The target was a DUF2690 domain-containing protein from Streptomyces, and the sequence used may represent only one domain of it.

Target sequence: MRMISTAVATLALAASSLIPATHTTAPHTSAKAPLPTCKGLTCNGLTPEEGGCADNADTLDSRTLGSARVELRYKAACRAAWVRVHGPVGTVGTVANTANPQNTYETRIDRGSDAHSRMVNDMDLKAAACMTVPGAGTVCTDWK

The site was a surface of strands rich in threonine and other small residues, together with adjoining loops. The binder was a nanobody of 112 residues, numbered here sequentially rather than by an antibody scheme.

Starting nanobody: EVQLVESGGGLVQAGGSLRLSCVASGITIKNNPMAWYRQPPGNERDWVATILGTATLYADSVKGRFTVSRDNAKNTLYLQMNSLEPEDTATYYCWDQKYDIWGQGTLVTVSS

A model of the two together, with the target as the first chain:
């Protein structure tokens, strides 16, 4: 009868919170942390997914060129920004911040119709995003 | 052996124009993120303009007046500066982000 420890059972009663132990399947086992793993400077060069910044990010500014679109993406909990582009294969997106010296990252649509970049630090800084569409030109967001 | 060398600075009156060049040797600058910075006398170095492949970004203070461009065949980065103001007086530096190297700078003086 190894079960427990029922003597432990009184313990178990006190552990009426034993049931709470069964609640540990929640956040601690998540492969996708609900909180960011980086902030500001430590987000430089991570993907939004690597930094835990991708879910429910904001778009601070956007521009279109024909049917193509560039978005300046931002996660407040990470204090970090990146570029997302939608368009034909060959479309290039670029993000830069106002750090000194400046951080920049680039992405290209190699397949499908969208892509996004690694992040730049945006803690107490501004960022901007640009898009170049093959055969159509270049457009940039404002600094935000 | 690996160098960025700026040229084209000088004395110019307000409202004038200058074109700065940054010639690279020992590396190829094609498609590298590159930028121009400037250091006004007695002040910190400030960002001016960036080129990323073909995309360009400008500091608000120079947007519409300055144009950054690149000639890959000459391995040279340019800064065209128009409608110069006394506040543009600074030593101008070229920076290659891929290699993290700077030129030695070229002085621009804008007199009123």
């Amino acid at each position: 009868m190894r079960m427990i420890s029922t003597a432990v059972a009184t313990l178990a009663l006190a552990a009426s919170s034993l049931i709470p132990a069964t609640h540990t399947t929640a956040p601690h086992t998540s492969a996708k942390a609900p909180l960011p793993t980086c902030k500001g400077l430590t987000c430089n060069g991570l993907t939004p997914e690597e930094g835990g910044c991708a879910d429910n990010a904001d778009t601070l500014d956007s521009r279109t060129l024909g049917s193509a679109r560039v978005e300046l993406r931002y996660k407040a909990a990470c204090r970090a920004a990146w570029v997302r582009v939608h368009g034909p294969v060959g479309t290039v997106g670029t993000v830069a911040n106002t750090a000194n010296p400046q951080n920049t990252y680039e992405t290209r649509i190699d397949r499908g119709s969208d892509a996004h970049s690694r992040m730049v630090n945006d803690m107490d800084l501004k960022a901007a995003a640009c898009m170049t569409v093959p055969g159509a030109g270049t457009v940039c967001t404002d600094w935000k | 052996e690996v160098q960025l060398v700026e040229s084209g600075g000088g004395l110019v009156q307000a409202g004038g124009s200058l074109r700065l060049s940054c010639v690279a040797s020992g590396i190829t600058i094609k498609n590298n993120p590159m930028a121009w910075y400037r250091q006004p006398p007695g002040n910190e170095r400030d960002w001016v303009a960036t080129i990323l492949g073909t995309a360009t970004l400008y500091a608000d203070s120079v947007k519409g007046r300055f144009t950054v461009s690149r000639d890959n065949a000459k391995n040279t980065l340019y800064l065209q500066m128009n409608s110069l103001e006394p506040e543009d007086t600074a030593t101008y530096y070229c920076w290659d982000q891929k290699y993290d190297i700077w030129g030695q700078g070229t002085l621009v003086t804008v007199s009123s």

All structures and binding outcomes described here were computed, not measured.

In the starting model, the nanobody's framework met the target's loops. Binder Y37 lay against target P101 and hydrogen-bonded to the backbone of target Q102, the backbone of binder R45 bonded to target N100, and binder W47 rested on target Q102 and W143. CDR2 covered much of the strand surface, while CDR3 reached target P101 and T104. Each mutant was built on the best design so far, called the incumbent, and compared with it.

The first mutant was P33L/T54V. Binder P33, in CDR1, grazed target T104, and binder T54, in CDR2, hydrogen-bonded to target T132. This mutant was predicted to be a weaker binder than the incumbent and was discarded. It could not be placed reliably on the target. Valine lacks threonine's hydroxyl and leucine is bulkier than proline, so either mutation could have been responsible.

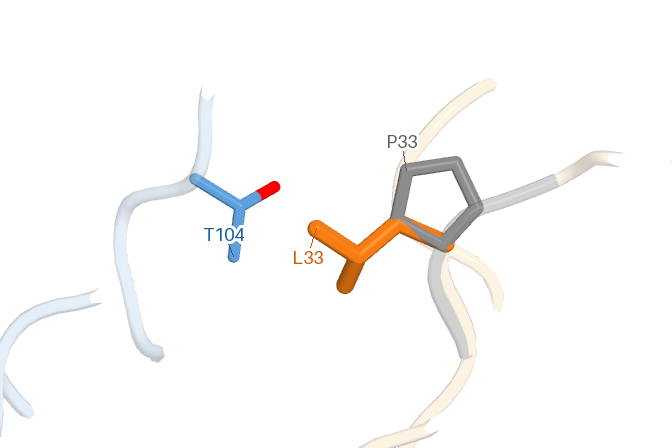
P33L is shown near target T104, with the mutant laid onto the earlier design's pose, the old side chain in gray, the new one in orange and the target in blue. The close-ups each come from a single predicted structure, whose polar contacts are dashed; a bond that most other predictions lack is treated as absent in the text.

T54E replaced the CDR2 threonine that bonded to target T132 with a longer, negatively charged residue. Its predicted effect was stronger binding, and the mutant became the incumbent. Binder E54 lay against target T132 without the hydrogen bond. That bond was apparently dispensable, and the glutamate's packing or charge may have more than repaid its loss.

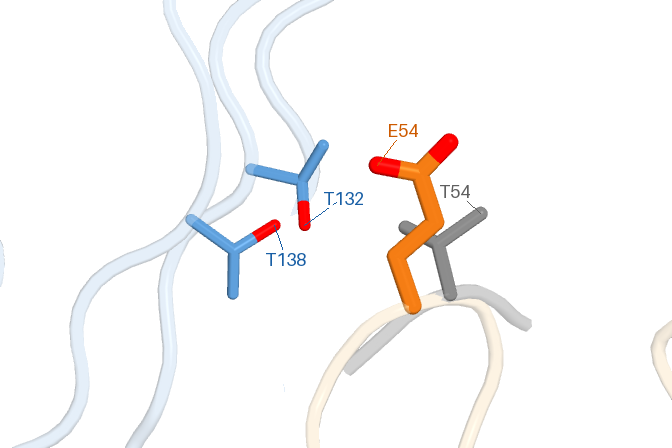
T54E is shown with target T132 and T138.

Q97N shortened a CDR3 side chain that hydrogen-bonded to target T104. In the predictions, the mutant performed about on par with the incumbent, and it was not kept. Binder N97 made the same bond, which suggested that an amide of either length could reach.

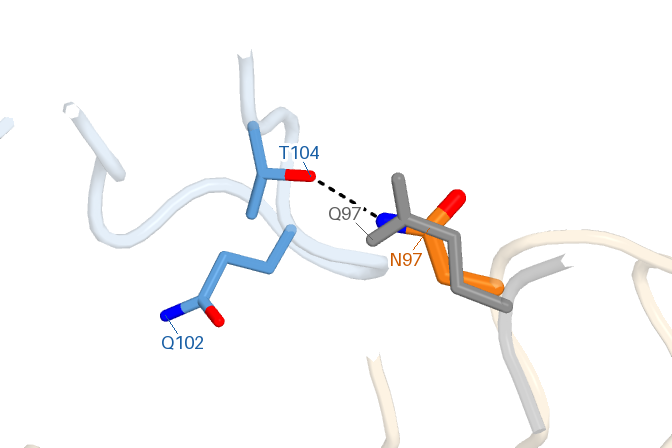
Q97N is shown with target Q102 and T104.

T50E altered a CDR2 threonine that both packed against target Q102 and hydrogen-bonded to it. Set against the incumbent, the mutant was predicted to bind far more weakly. No dependable binding geometry emerged. A snug polar position probably had little room for glutamate, whose charge would also be costly to remove from water.

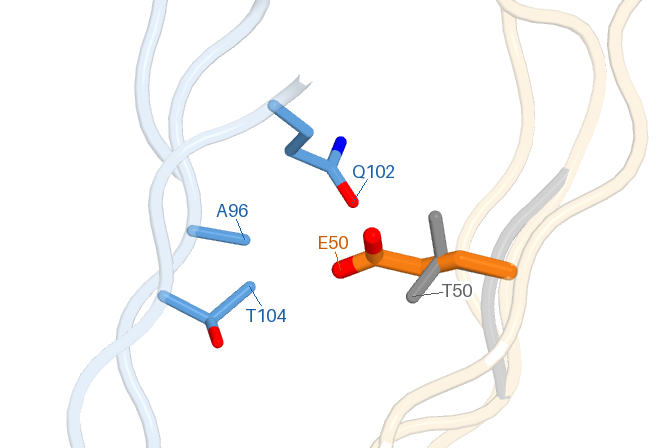
T50E is laid onto the earlier design's pose beside target A96, Q102 and T104.

A55H put an imidazole ring on a CDR2 residue whose methyl group had rested on target C130. The mutant was a weaker predicted binder than the incumbent. Yet binder H55 hydrogen-bonded to target T94 and T132 and packed against target T94, C130 and M131. These added contacts did not explain the loss, although burying a larger, polar group may have cost more than they returned.

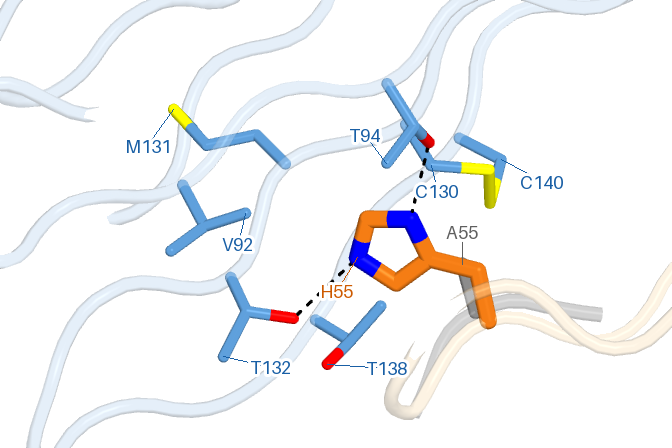
A55H is shown among target residues including T94, C130, M131 and T132.

N32D/Q97N combined a mutation at binder N32, a CDR1 residue with no lasting target contact, with the shortening of the CDR3 amide that bonded to target T104. The computed effect was that binding grew stronger, and both mutations were carried forward. Binder D32 still had no regular partner, and N97 kept the bond to target T104. Because Q97N alone had made little difference, the gain pointed to N32D, by itself or in concert with N97. An effect on charge or loop shape was possible, but the contacts offered no explanation.

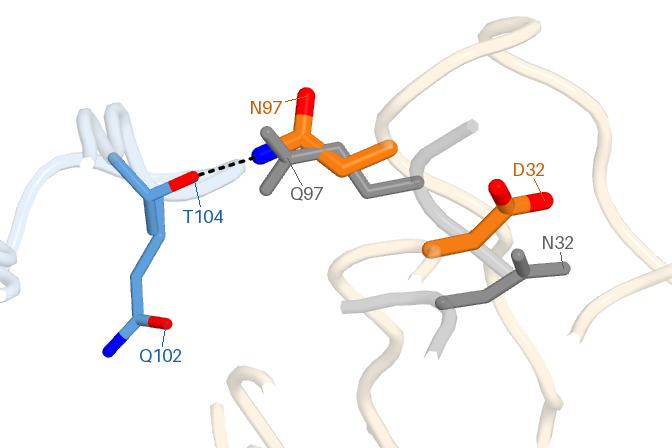
N32D/Q97N is shown with target Q102 and T104.

L52F introduced an aromatic ring where a CDR2 leucine lay across target T94 and T104. Against the target, this mutant was predicted to perform worse than the incumbent. Binder F52 retained target T94 but lost T104, while binder T50 gained packing against target Q102 and binder L57 against target A128. The rigid ring may have fitted the strand surface less comfortably than leucine.

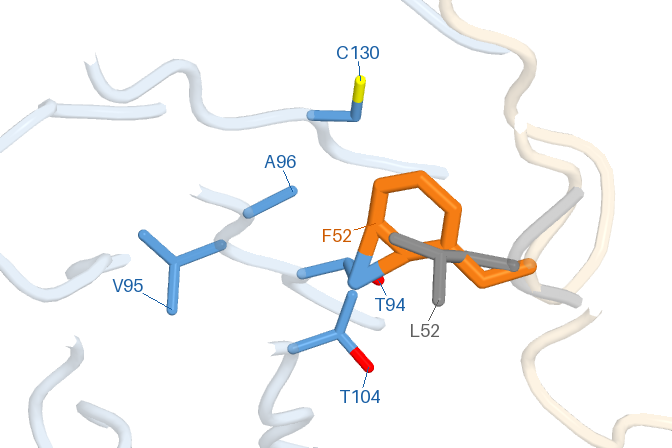
L52F is shown with target T94, V95, A96, T104 and C130.

P33L was then made alone, replacing the CDR1 proline that lightly brushed target T104. Compared with the incumbent, the mutant was expected to bind far more weakly. Its position on the target was uncertain. Since proline made so little contact, its value may have lain in its compactness or its restraint of the backbone. This mutation could also have accounted for the loss with P33L/T54V.

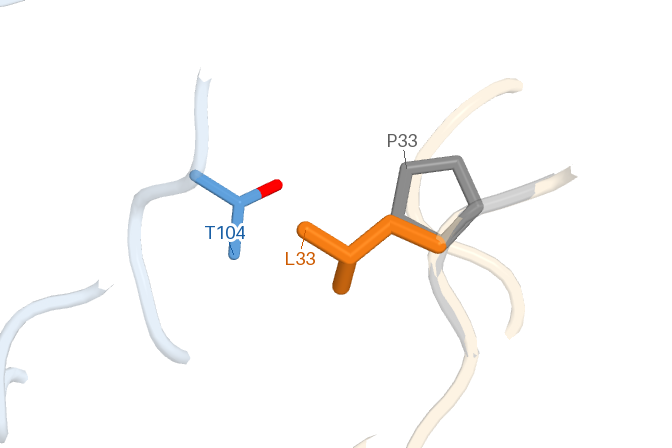
P33L is laid onto the earlier design's pose beside target T104.

G53L/E54I placed two hydrophobic residues in CDR2, where binder G53 had no persistent contact and E54 leaned on target T132. The mutant was predicted to be a much weaker binder than the incumbent. The model gave no trustworthy arrangement of the complex. Losing glycine may have strained the turn, and losing glutamate may have undone an earlier gain, but the two effects could not be separated.

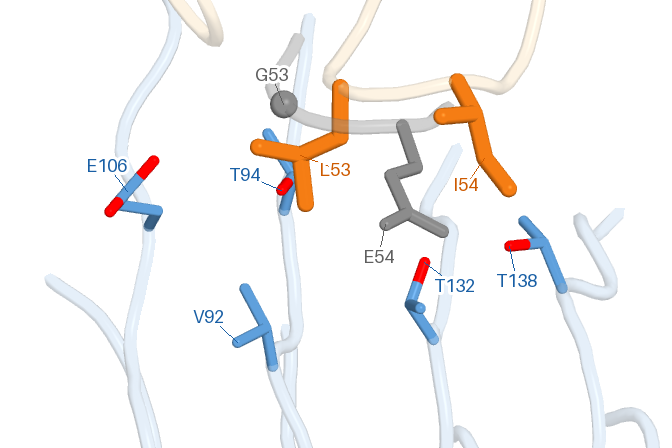
G53L/E54I is shown with target V92, T94, E106, T132 and T138.

L52P exchanged the CDR2 leucine spanning target T94 and T104 for proline. The predicted result was a large drop in binding. New contacts could not be assigned with confidence. Proline has a shorter reach and no backbone amide hydrogen, so it may have both removed packing and distorted the loop.

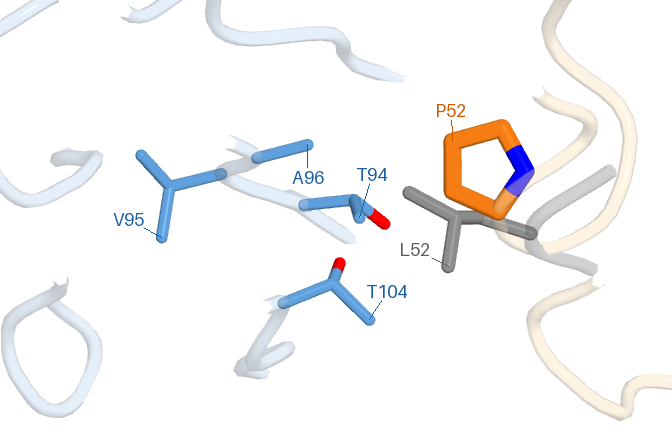
L52P is shown with target T94, V95, A96 and T104.

Y58E changed a CDR2 tyrosine that, in the incumbent, made only glancing contact with target W143. The mutant's computed performance was worse than the incumbent's. Binder E58 had no consistent contact with the target. The tyrosine may have contributed through that light touch or by supporting neighboring binder residues.

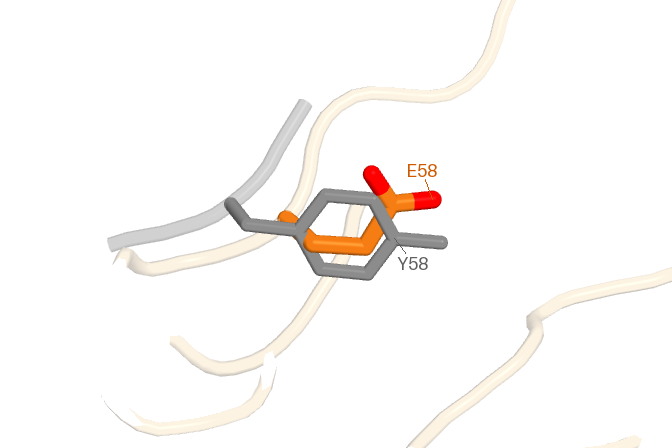
Y58E is shown with no target residue near enough to be drawn.

L52R/L57V altered both CDR2 leucines, of which L52 lay on target T94 and T104, and L57 on target C130 and W143. Relative to the incumbent, the mutant was predicted to bind far less tightly. It found no convincing placement. Arginine brought charge to a packed position and valine shortened a hydrophobic side chain, and either could have disrupted the fit.

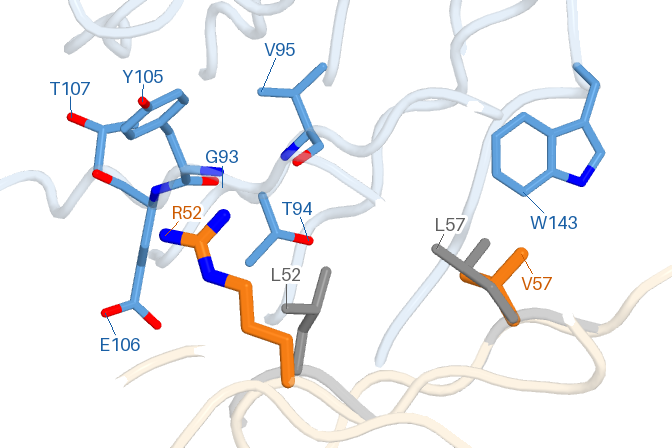
L52R/L57V is laid onto the earlier design's pose near target residues including T94, E106 and W143.

T56E added a negative charge at a CDR2 position that only skimmed target C140. This mutant was a stronger predicted binder than the incumbent and replaced it. Binder E56 touched target C140 just as lightly, so direct contacts did not account for the gain. At the rim of the interface, glutamate could plausibly stay hydrated while altering longer-range electrostatics.

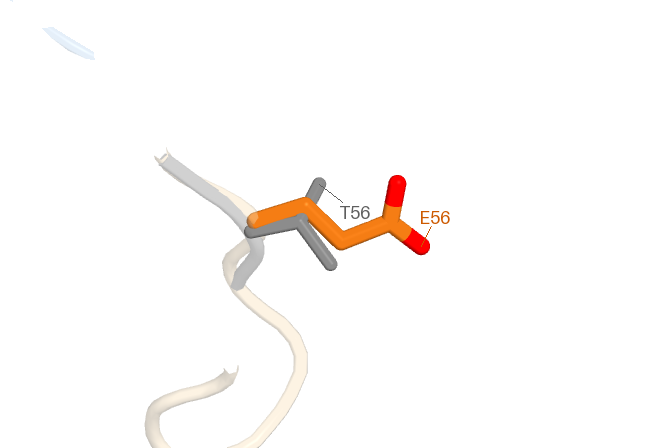
T56E is shown with no target residue near enough to be drawn.

L52F was made again, now alongside binder E56, replacing the leucine that still covered target T94 and T104. Its expected effect was much weaker binding. This time binder F52 packed against target T94, V95, A96 and T104. The earlier loss of contact with target T104 therefore could not be a general explanation, and a mismatch in size or shape better fitted both results.

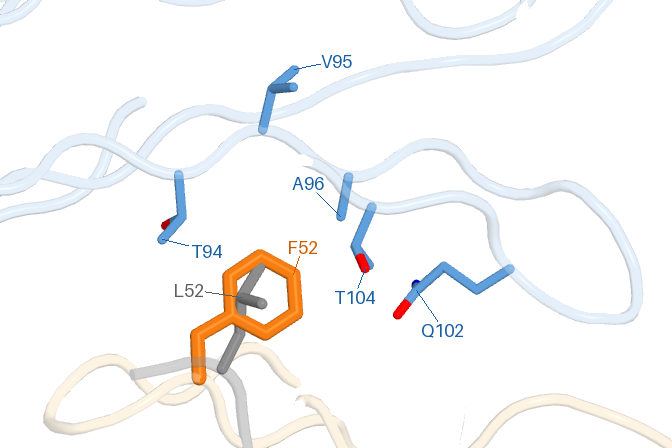
L52F is shown with target T94, V95, A96, Q102 and T104.

L52F/Y58W enlarged two CDR2 residues, the leucine on target T94 and T104 and the tyrosine at the edge of target W143. The mutant was predicted to perform far worse than the incumbent. Binder F52 kept both of leucine's partners, and W58 only brushed target W143, so the contacts revealed no cause. L52F alone had produced a large loss in the same background, and tryptophan evidently did not rescue it.

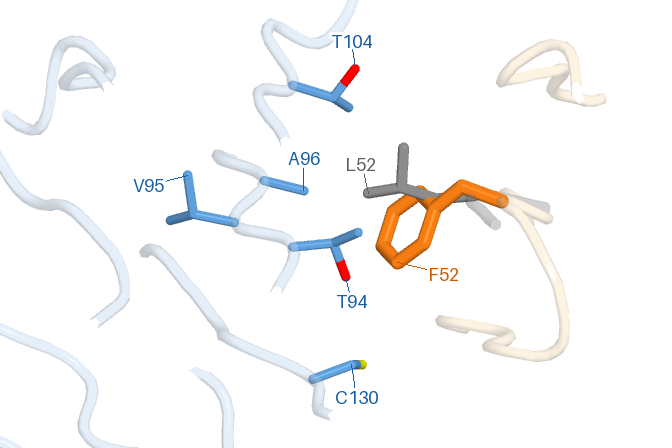
L52F in the double mutant is shown with target T94, V95, A96, T104 and C130.

The best design overall was N32D/T54E/T56E/Q97N. It was predicted to bind far better than the starting nanobody, and its interface was modelled with moderate confidence.

Final nanobody: EVQLVESGGGLVQAGGSLRLSCVASGITIKNDPMAWYRQPPGNERDWVATILGEAELYADSVKGRFTVSRDNAKNTLYLQMNSLEPEDTATYYCWDNKYDIWGQGTLVTVSS

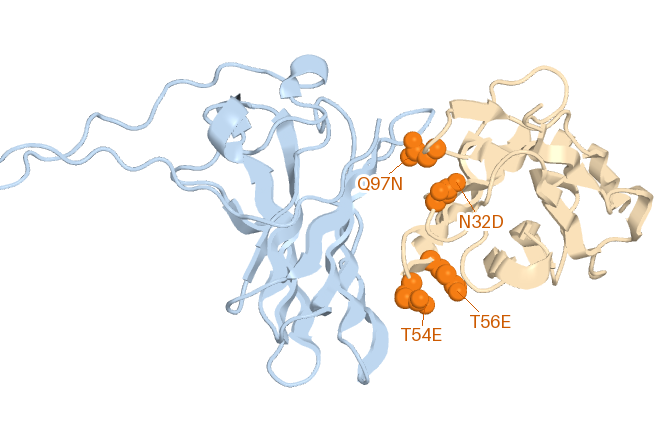
The whole final complex is shown with the target in pale blue, the binder in pale orange and the side chains that differ from the start as orange spheres.

The predictions favored a binder that met the target's loops with aromatic residues and its strands with aliphatic ones. In the final model, binder Y37, W95 and W102 gathered around target P101, binder W47 covered target Q102 and W143, and the backbone of binder R45 bonded to target N100, although none of these binder positions was varied. On the strands, the preferred binder residues were leucine at 52, against target T94 and T104, and alanine at 55, against target C130. Binder L57 joined target C130, C140 and W143 but was never mutated alone. Hydrogen bonds came from a small hydroxyl side chain at binder position 50 to target Q102, and from an amide at binder position 97 to target T104.

Around this core, the predictions favored acidic residues at binder positions 54 and 56, and at 32 in the company of N97, but not at 50 or 58. They argued for keeping binder P33 and Y58, and for avoiding phenylalanine or proline at 52, histidine at 55, and the pairs G53L/E54I and L52R/L57V. Predicted binding improved with charge at the margins of the interface, whereas larger side chains at its closely packed positions were disfavored even when they touched more of the target.